Side-chain requirements for a minibinder to PTS sugar transporter subunit IIA

The site on PTS sugar transporter subunit IIA from a Planctomycetota bacterium posed a problem of mixed chemistry. A largely nonpolar helical face lay beside loops and charged side chains, so a binder had to cover greasy surface while giving partners to the polar groups it buried. All structures were computed, and each outcome describes a predicted change in binding rather than a measurement.

Target sequence: MFRAFPDLRPFLDPTRVVTLSGMLSKREILVAVARSFATHPAIGDHRGWLKALYDREDVTSTGIGGGIAIPHAQHPSIREFALAIARCPYGVDFAAKDGQPVRLLVMMAAPPDDRPTYLKVLAGIAARLNNTKVMEAVLAAGDPHAVIDAFVAT

Starting sequence of the 64-residue binder: MTREEKLEALREIFAEFKEENGVENVPLMGLGEQLVEEVEDEESFEEVKSVYRDAVKEFAEQLQ

The predicted pose of the binder on its target:
């Protein structure tokens, strides 16, 4: 099958798949998901990157609607693209434009100065999660490997 | 181009799909807003339009 977007599997890792329960604020969810990147060797300044995530989110919400958010930021200390998948089954107020609570987030840590890849990865994530079968399978998966397999399945 | 002009251009790309298929898609409009925030000049906005059209095409393929 021909695909317009890059394969996302190389950017994923089971240690960056999280399930978060309870009523978390937007800031709390960003911190919790960003923490999953703590051992990723391609991020040299974790606190600086977290600030970049806050700054980007403050411009406009990364909640794209349909229960989906794609928090993202570039940072000079990041050498390789990396993704985290976060599930929030009870929903989080992310100030999404459609007013719906977010149940699924894919957070992107991005190197500076590679805009073409940045745009393609951002759009690729949205295209995957916009498929309701994919979104349902990701939300229902029983472990981190199954989550990743469902997210990248063709 | 202003932010609103960029968004209108993306709405036109989606409108071609909507007219043909008769459906709306909130996450695709949300994606468009995200992509517009990532670019400042006309050359990079052409990249946004290309990427956005590909996302609309992938959604159209899901309907089949």
């Amino acid at each position: 099958m021909f695909r317009a977007f890059p394969d996302l599997r190389p950017f994923l890792d089971p240690t960056r798949v999280v399930t978060l329960s309870g009523m978390l604020s937007k800031r709390e969810i960003l911190v919790a998901v960003a923490r999953s990147f703590a051992t990723h060797p391609a991020i040299g300044d974790h606190r600086g990157w977290l600030k970049a995530l806050y700054d980007r989110e403050d411009v406009t919400s990364t909640g794209i609607g349909g229960g989906i958010a794609i928090p993202h930021a570039q940072h000079p200390s990041i050498r390789e693209f990396a993704l985290a998948i976060a599930r929030c089954p009870y929903g989080v107020d992310f100030a999404a434009k459609d007013g719906q609570p977010v149940r699924l987030l894919v957070m992107m840590a991005a190197p500076p100065d590679d805009r073409p890849t940045y745009l393609k990865v951002l759009a690729g994530i949205a295209a995957r999660l916009n498929n309701t079968k994919v979104m349902e399978a990701v939300l229902a998966a029983g472990d981190p490997h199954a989550v990743i397999d469902a997210f990248v399945a063709t | 181009m202003t932010r609103e002009e960029k968004l209108e251009a993306l709405r036109e790309i989606f409108a071609e799909f909507k007219e043909e298929n008769g459906v709306e898609n909130v996450p695709l409009m949300g994606l468009g807003e995200q992509l517009v925030e990532e670019v400042e000049d006309e050359e990079s906005f052409e990249e946004v339009k290309s990427v956005y059209r590909d996302a609309v095409k992938e959604f159209a393929e899901q309907l089949q």

The binder met the target mainly through its second and third helices. A script chose the mutations and applied each set to the template, meaning the best design so far. Mutations always refer to the binder, and target residues are identified as such.

The first mutant combined Leu31Phe and Leu35Met in helix 2 with Glu47Ser and Val48Ala in helix 3. The leucines had covered target Leu119, Leu122, Ala123 and Ala126, while Val48 met target Leu119 and Glu47 grazed it. A large loss was predicted. No reliable pose emerged, so the cause could not be traced.

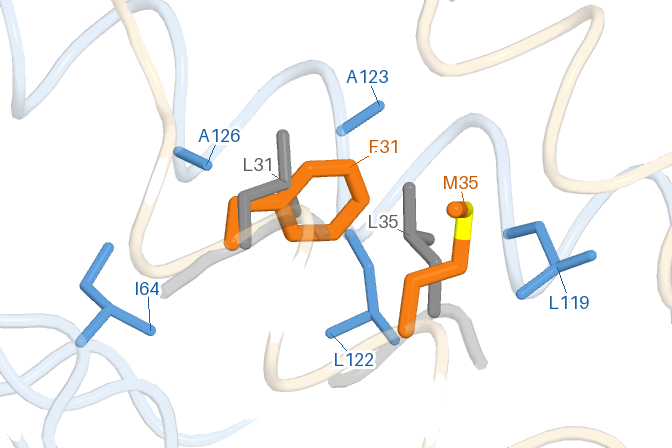
Leu31Phe and Leu35Met near target Leu119, Leu122 and Ala126, with old side chains in gray, new ones in orange and target residues in blue. Dashes in these pictures mark polar contacts in a single prediction; the discussion ignores those that don't recur across predictions.

Glu47Ala and Ala55Val changed residues that had only brushed the target, at Arg115, Pro116 and Leu119 and at Phe5, respectively. The modelled interface deteriorated. Val55 packed against target Phe5 and Ala123, but binder Leu31 and Leu35 each lost a contact, suggesting that the added bulk shifted the helices.

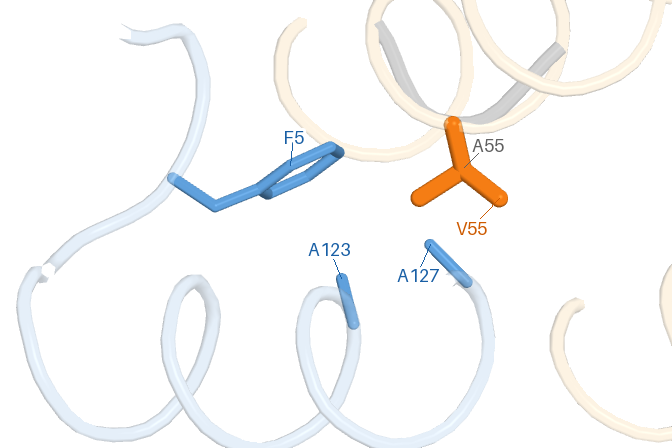
Ala55Val beside target Phe5, Ala123 and Ala127.

Leu35Val, Glu47Ala, Val51Leu and Ala55Met altered residues around target Leu119, on which Leu35 and Val51 had both rested. They were predicted to destabilize the complex severely. The binder could not be placed with confidence; shortening helix 2's side chain while enlarging two on helix 3 may have spoiled the fit.

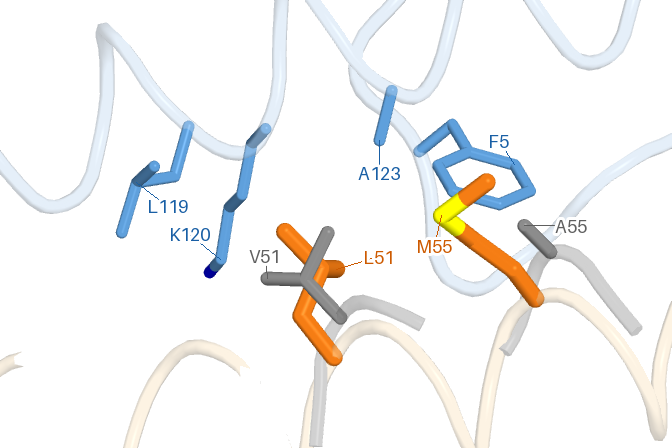
Val51Leu and Ala55Met with target Phe5, Leu119, Lys120 and Ala123.

Glu37Asp shortened a side chain lying on target Thr60, and Gln62Met replaced one that hydrogen-bonded to the backbone of target Ala127. Predicted binding was essentially unchanged, and the template was retained. Asp37 formed a hydrogen bond to target Thr60 and Met62 kept the packing on target Asn131. Either both changes were tolerated or their effects cancelled.

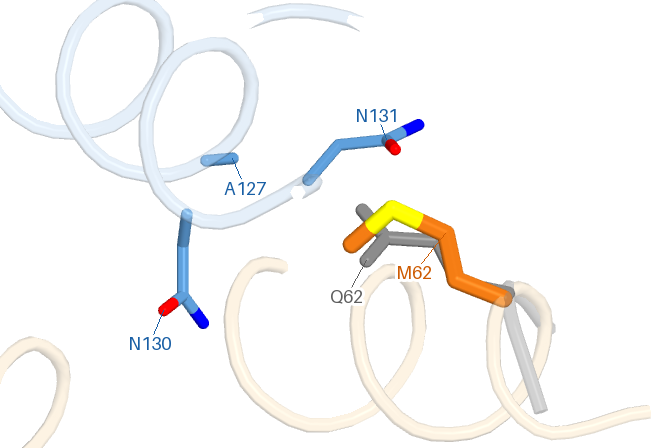
Gln62Met beside target Ala127, Asn130 and Asn131.

At the start of helix 2, Val26Ala and Pro27Ile replaced residues that had touched target Asp98 and target Ile64 and Asn130, respectively. The modelled interface improved, and this mutant became the template. Ala26 made little contact, but Ile27 reached target Gly66, Ile68, Ala126 and Asn130, and binder Phe59 gained packing on target Ala126 and Ala127. Isoleucine plausibly filled the space between loop and helix better than proline, although it was not tested alone.

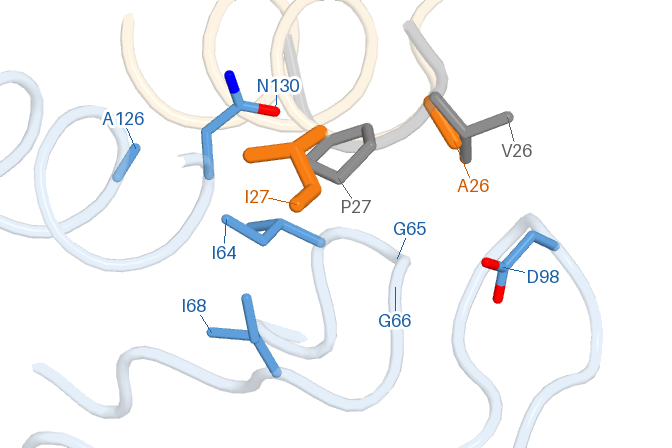
Pro27Ile and Val26Ala among target Ile64, Gly66, Ile68, Asp98 and Asn130.

Gly30Gln, Gln34Ala, Glu38His and Asp54Leu came next. Gln34 had hydrogen-bonded to target Arg56 and the Ser61 backbone, and Glu38 had paired with target Arg56, His72 and Tyr118. Gly30 had skimmed target Ile64, and Asp54 had rested on target Ala4 and Phe5. The predicted loss was large. Gln30 added packing and His38 kept the bond to target His72, but both polar links to target Arg56 vanished, probably leaving its charge poorly satisfied.

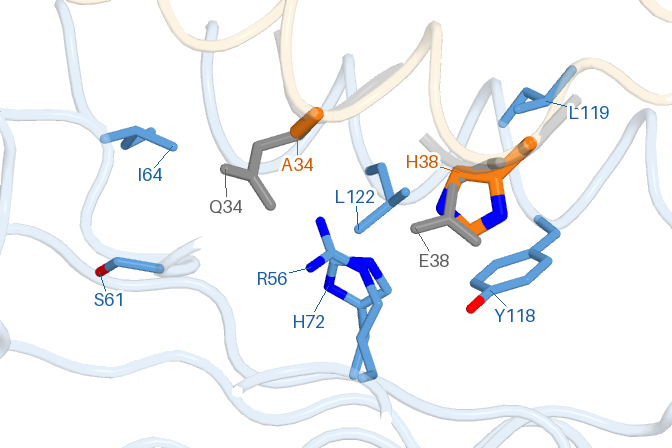
Glu38His and Gln34Ala facing target Arg56, Ser61, His72 and Tyr118.

Leu31Met and Leu35Tyr replaced the leucines lying along the target helix from Leu119 to Ala126. The modelled interface deteriorated sharply. Both new residues still packed there, and Tyr35 bonded to the backbone of target Leu119, but binder Glu38 lost its hydrogen bond to target His72. The longer side chains may have disturbed the neighbouring polar network.

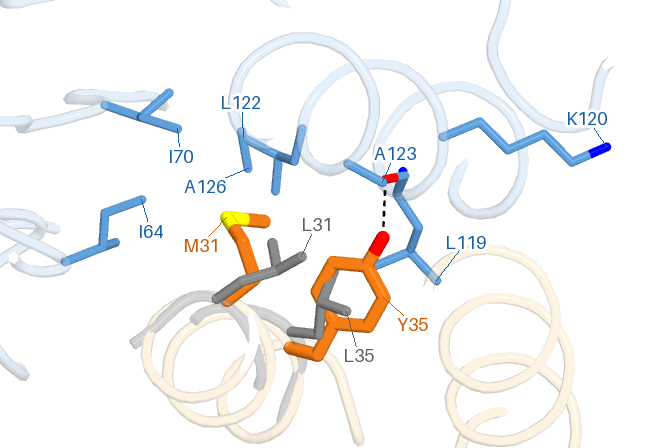
Leu31Met and Leu35Tyr against target Ile64, Leu119, Leu122 and Ala126.

Asn25Glu, Gly30Glu, Glu33Arg and Phe59Asn were then combined. Asn25 had hydrogen-bonded to target Asn130, Glu33 had formed a salt bridge with target Lys97, and Phe59 had covered target Ala126, Ala127 and Asn130. A large loss was predicted. Glu25 and Arg33 made no lasting contact, while Glu30 packed on target Ile64 and Lys97. Asn59 found hydrogen bonds, which apparently could not repay the loss of an aromatic ring and the earlier polar pairings.

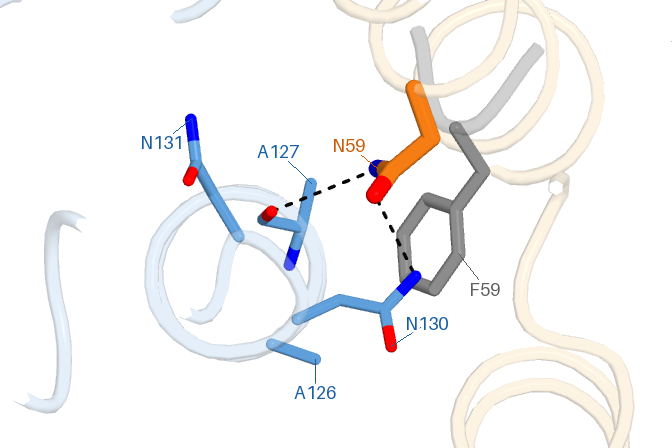
Phe59Asn beside target Ala126, Ala127 and Asn130.

Asn25Leu, Gly30Ala, Leu31Val and Glu58Leu changed residues that had met target Asn130, Ile64, Ala123 and Phe5, respectively. The set was predicted to destabilize the complex strongly. Leu58 spread over target Phe2 to Phe5 and Ala30 packed on target Ile64, but Leu25 lost the hydrogen bond and Val31 no longer reached target Ala123. New packing at the edge seemed a poor substitute for those interactions.

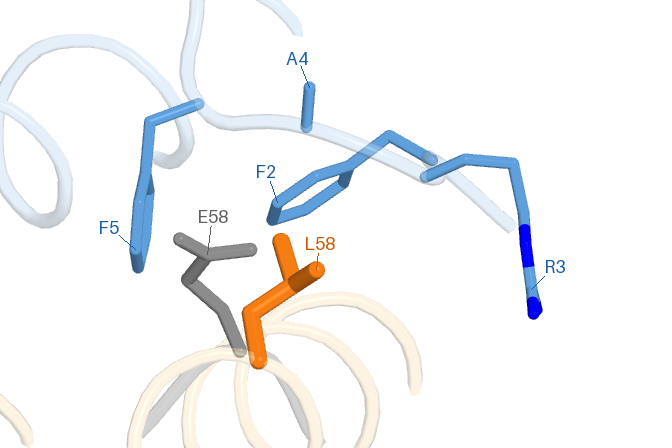
Glu58Leu with target Phe2, Arg3, Ala4 and Phe5, the old binder overlaid on the new pose.

Leu31Gln, Gln34Glu, Glu47Ala and Ala55Pro altered the leucine on target Ala123 and Ala126, the glutamine bonded to target Arg56 and Ser61, and two residues in slight contact. The predicted loss was severe, with no dependable pose. An amide on a nonpolar patch and a proline within helix 3 were both plausible causes.

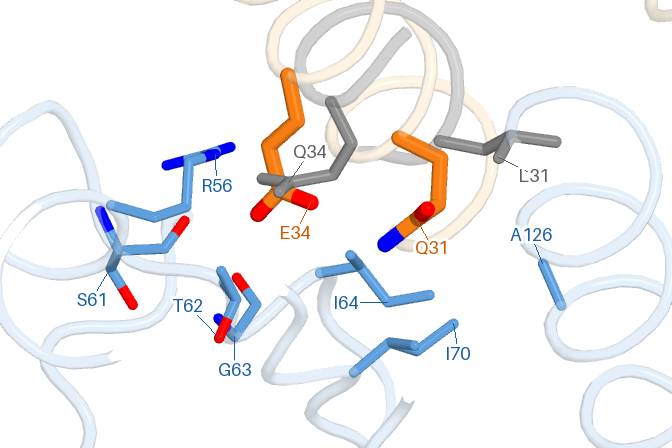
Gln34Glu and Leu31Gln near target Arg56, Ser61 and Ala126, the mutant overlaid on the earlier design's pose.

Gln34Tyr replaced that same glutamine, and Asp54Met the aspartate on target Ala4 and Phe5. The pair was predicted to destabilize the complex. Met54 kept its partners, while Tyr34 packed extensively and bonded to the backbone of target Thr62 and Ile70. Giving up the bonds to target Arg56 and Ser61 may have outweighed this wider contact.

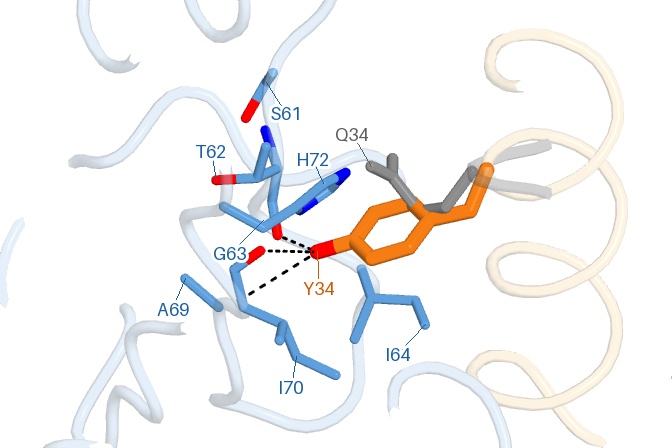
Gln34Tyr among target Ser61, Thr62, Ile64, Ile70 and His72.

Leu31Val and Glu38Asp shortened the residues on target Ala123 and Ala126 and at the target's Arg56, His72 and Tyr118 cluster. The modelled interface deteriorated greatly. Asp38 kept its polar partners but left target Leu119, Val31 left target Ala123, and binder Phe59 lost contact with target Ala126 and Ala127. Reach therefore appeared to matter as well as chemical type.

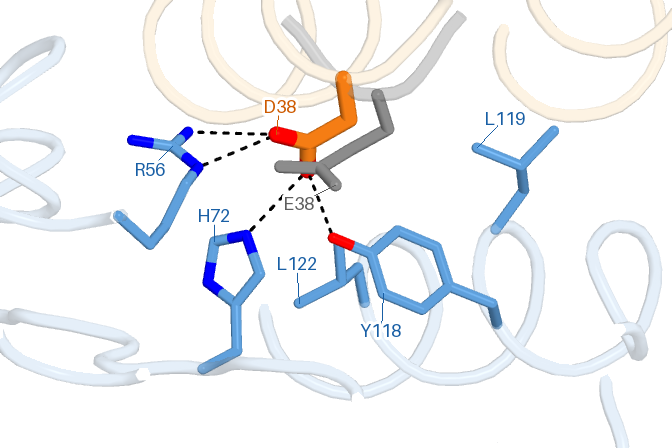
Glu38Asp facing target Arg56, His72, Tyr118 and Leu119.

Phe59Leu and Gln62Arg changed the end of helix 3, which had packed and hydrogen-bonded along target Ala126 to Asn131. A large predicted loss followed. Both new side chains hardly reached the target. Because Gln62Met had been tolerated in an earlier mutant, suspicion fell on the missing ring or the new charge.

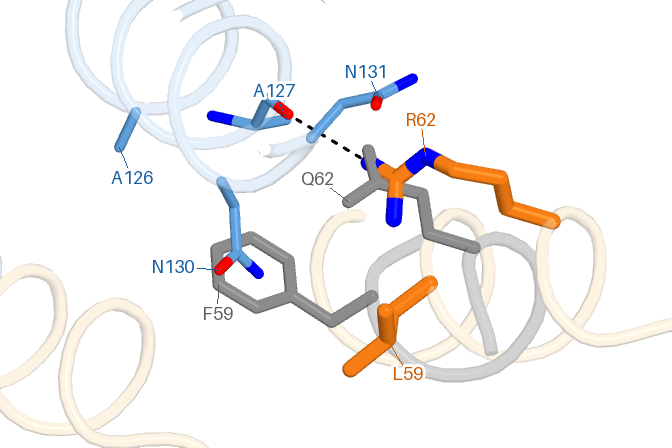
Gln62Arg and Phe59Leu near target Ala126, Ala127, Asn130 and Asn131.

Leu35Asp and Glu37Gln replaced residues that packed on target Leu119 and Leu122 and on target Thr60, respectively. They were predicted to destabilize the complex severely, and the pose was uncertain. Burying a carboxylate against leucines was the likelier fault, since it would shed water without gaining a partner.

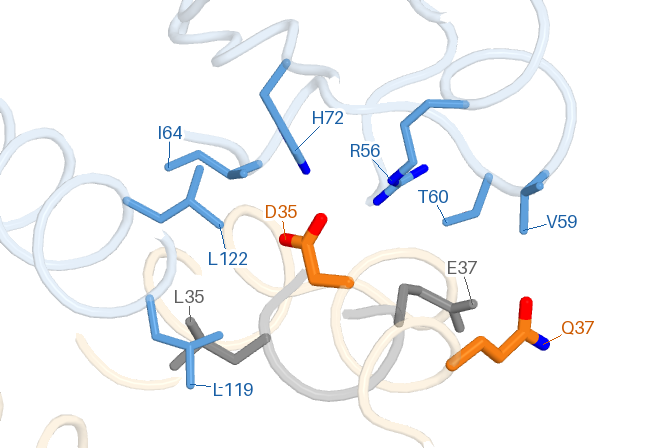
Leu35Asp and Glu37Gln near target Thr60, Leu119 and Leu122, the mutant overlaid on the earlier design's pose.

Glu37Leu and Ala55Gln changed the residue on target Thr60 and the alanine grazing target Phe5. The modelled interface deteriorated markedly. Leu37 added packing on target Val59, and Gln55 bonded to the backbone of target Ala123, but binder Ile27, Asp54 and Phe59 each lost contact. As with valine, crowding at position 55 was a possible explanation.

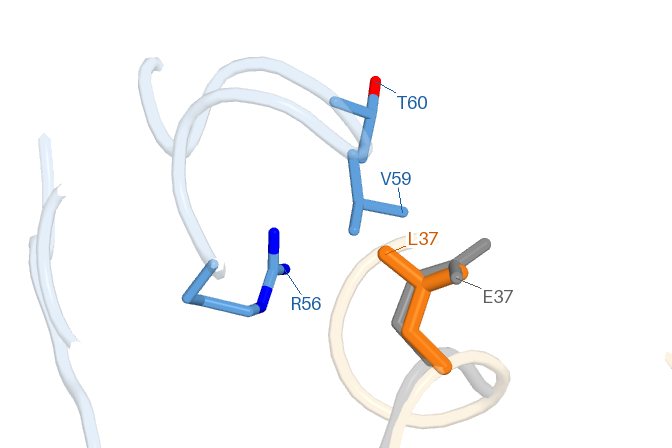
Glu37Leu beside target Arg56, Val59 and Thr60.

Glu38Ser and Val51Arg replaced the glutamate paired with target Arg56, His72 and Tyr118 and the valine on target Leu119 and Lys120. The predicted loss was large. Ser38 lost the salt bridge and side-chain hydrogen bonds, evidently being too short. Arg51 retained its packing but brought a positive charge beside target Lys120.

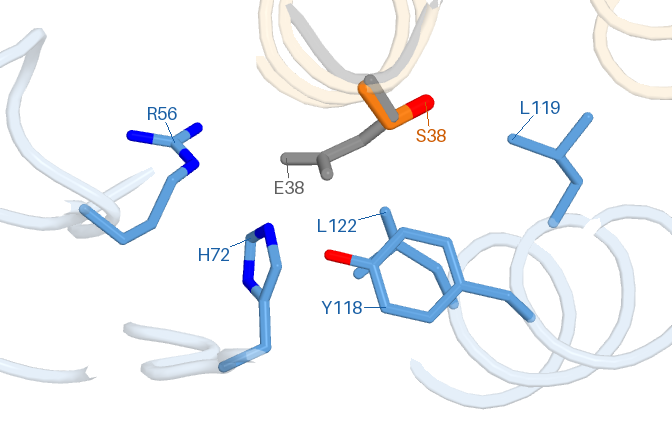
Glu38Ser facing target Arg56, His72 and Tyr118.

Leu31Ala, Gln34Arg, Glu37Gly and Glu38Asp rewrote the face of helix 2 that had met target Ala126, Arg56 and Thr60. A severe loss was predicted, and no credible pose was found. Reduced packing, a helix-weakening glycine and an arginine near target Arg56 could each have contributed.

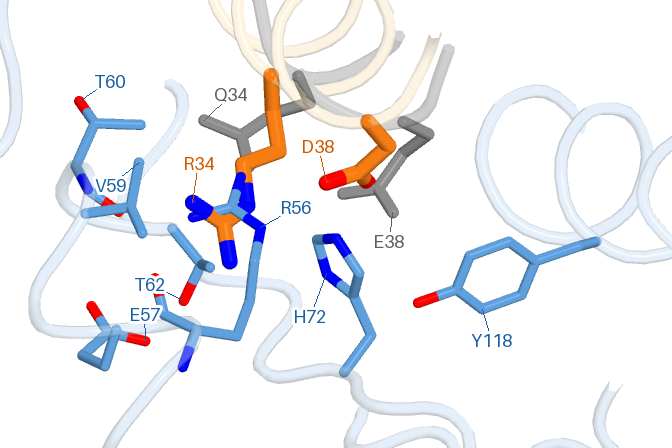
Glu38Asp and Gln34Arg near target Arg56, Thr62 and His72, the mutant overlaid on the earlier design's pose.

Glu19Lys, Glu40Asp, Val48Ala and Glu61Ala were made together. Only Val48 had been in steady contact, with target Leu119. The set was predicted to stabilize the complex and became the template. Ala48 largely withdrew, and Lys19 and Ala61 stayed clear of the target. Asp40, in the loop after helix 2, formed a salt bridge with target Arg115, which also gained hydrogen bonds from binder Ser44 and the Glu38 backbone. That network was a likely source of the gain, though no mutation was isolated.

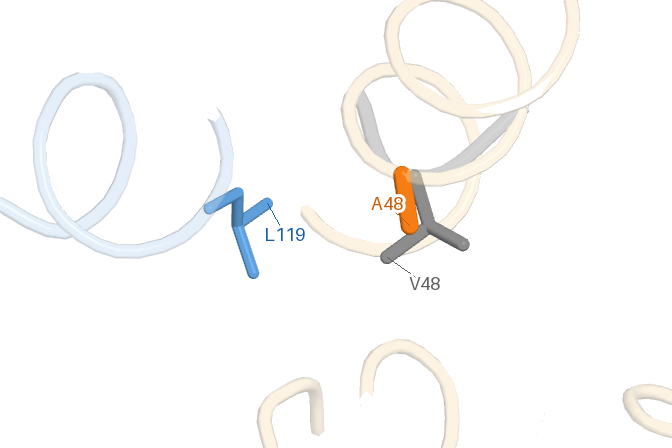
Val48Ala beside target Leu119.

Ala26Val and Gly30Thr enlarged a residue on target Asp98 and one that scarcely touched target Ile64. A gain was predicted, and both were carried forward. The restored Val26 packed on target Gly65 and Asp98, and Thr30 on target Ile64, while binder Ile27 gave up several earlier contacts. The branched side chains probably fitted this loop more closely.

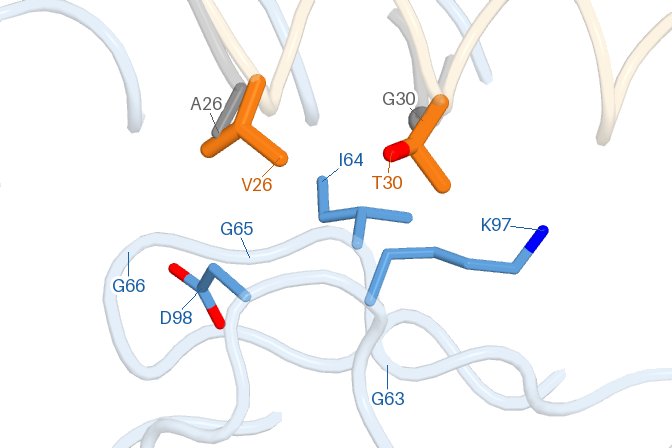
Ala26Val and Gly30Thr with target Ile64, Gly65, Lys97 and Asp98.

This last mutant was the best overall, with a confidently modelled interface and a large predicted gain over the start. It carried Glu19Lys, Pro27Ile, Gly30Thr, Glu40Asp, Val48Ala and Glu61Ala.

Final sequence: MTREEKLEALREIFAEFKKENGVENVILMTLGEQLVEEVDDEESFEEAKSVYRDAVKEFAAQLQ

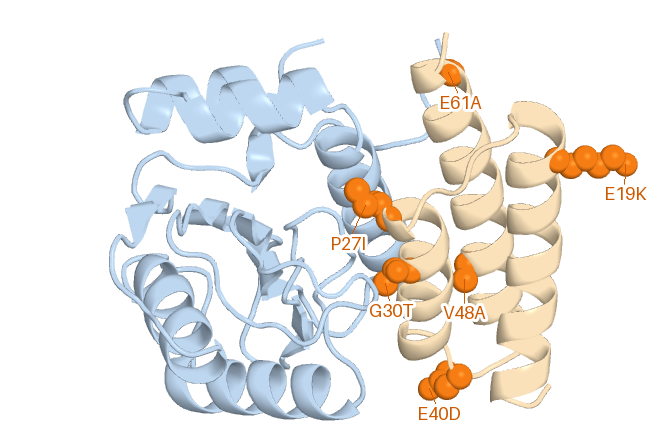
The final complex, with the target in pale blue, the binder in pale orange and side chains that differ from the start as orange spheres.

The predictions favored leucines at binder positions 31 and 35 and a valine at 51 against the target's nonpolar helix, with Phe59 over target Ala126 and Ala127. They favored binder Gln34 and a full-length Glu38 at the target's Arg56 cluster, and retention of binder Asn25 and Glu33 opposite target Asn130 and Lys97. Gains came at the margins, with branched residues at binder positions 26, 27 and 30 along the target's Ile64 loop and an aspartate at 40 facing target Arg115. Because mutations were always tested in groups, these assignments remained inferences. The models argued against resizing the central leucines or making them polar, enlarging binder Ala55, placing positive charge near the target's basic residues, and trading well-matched polar bonds for extra contact.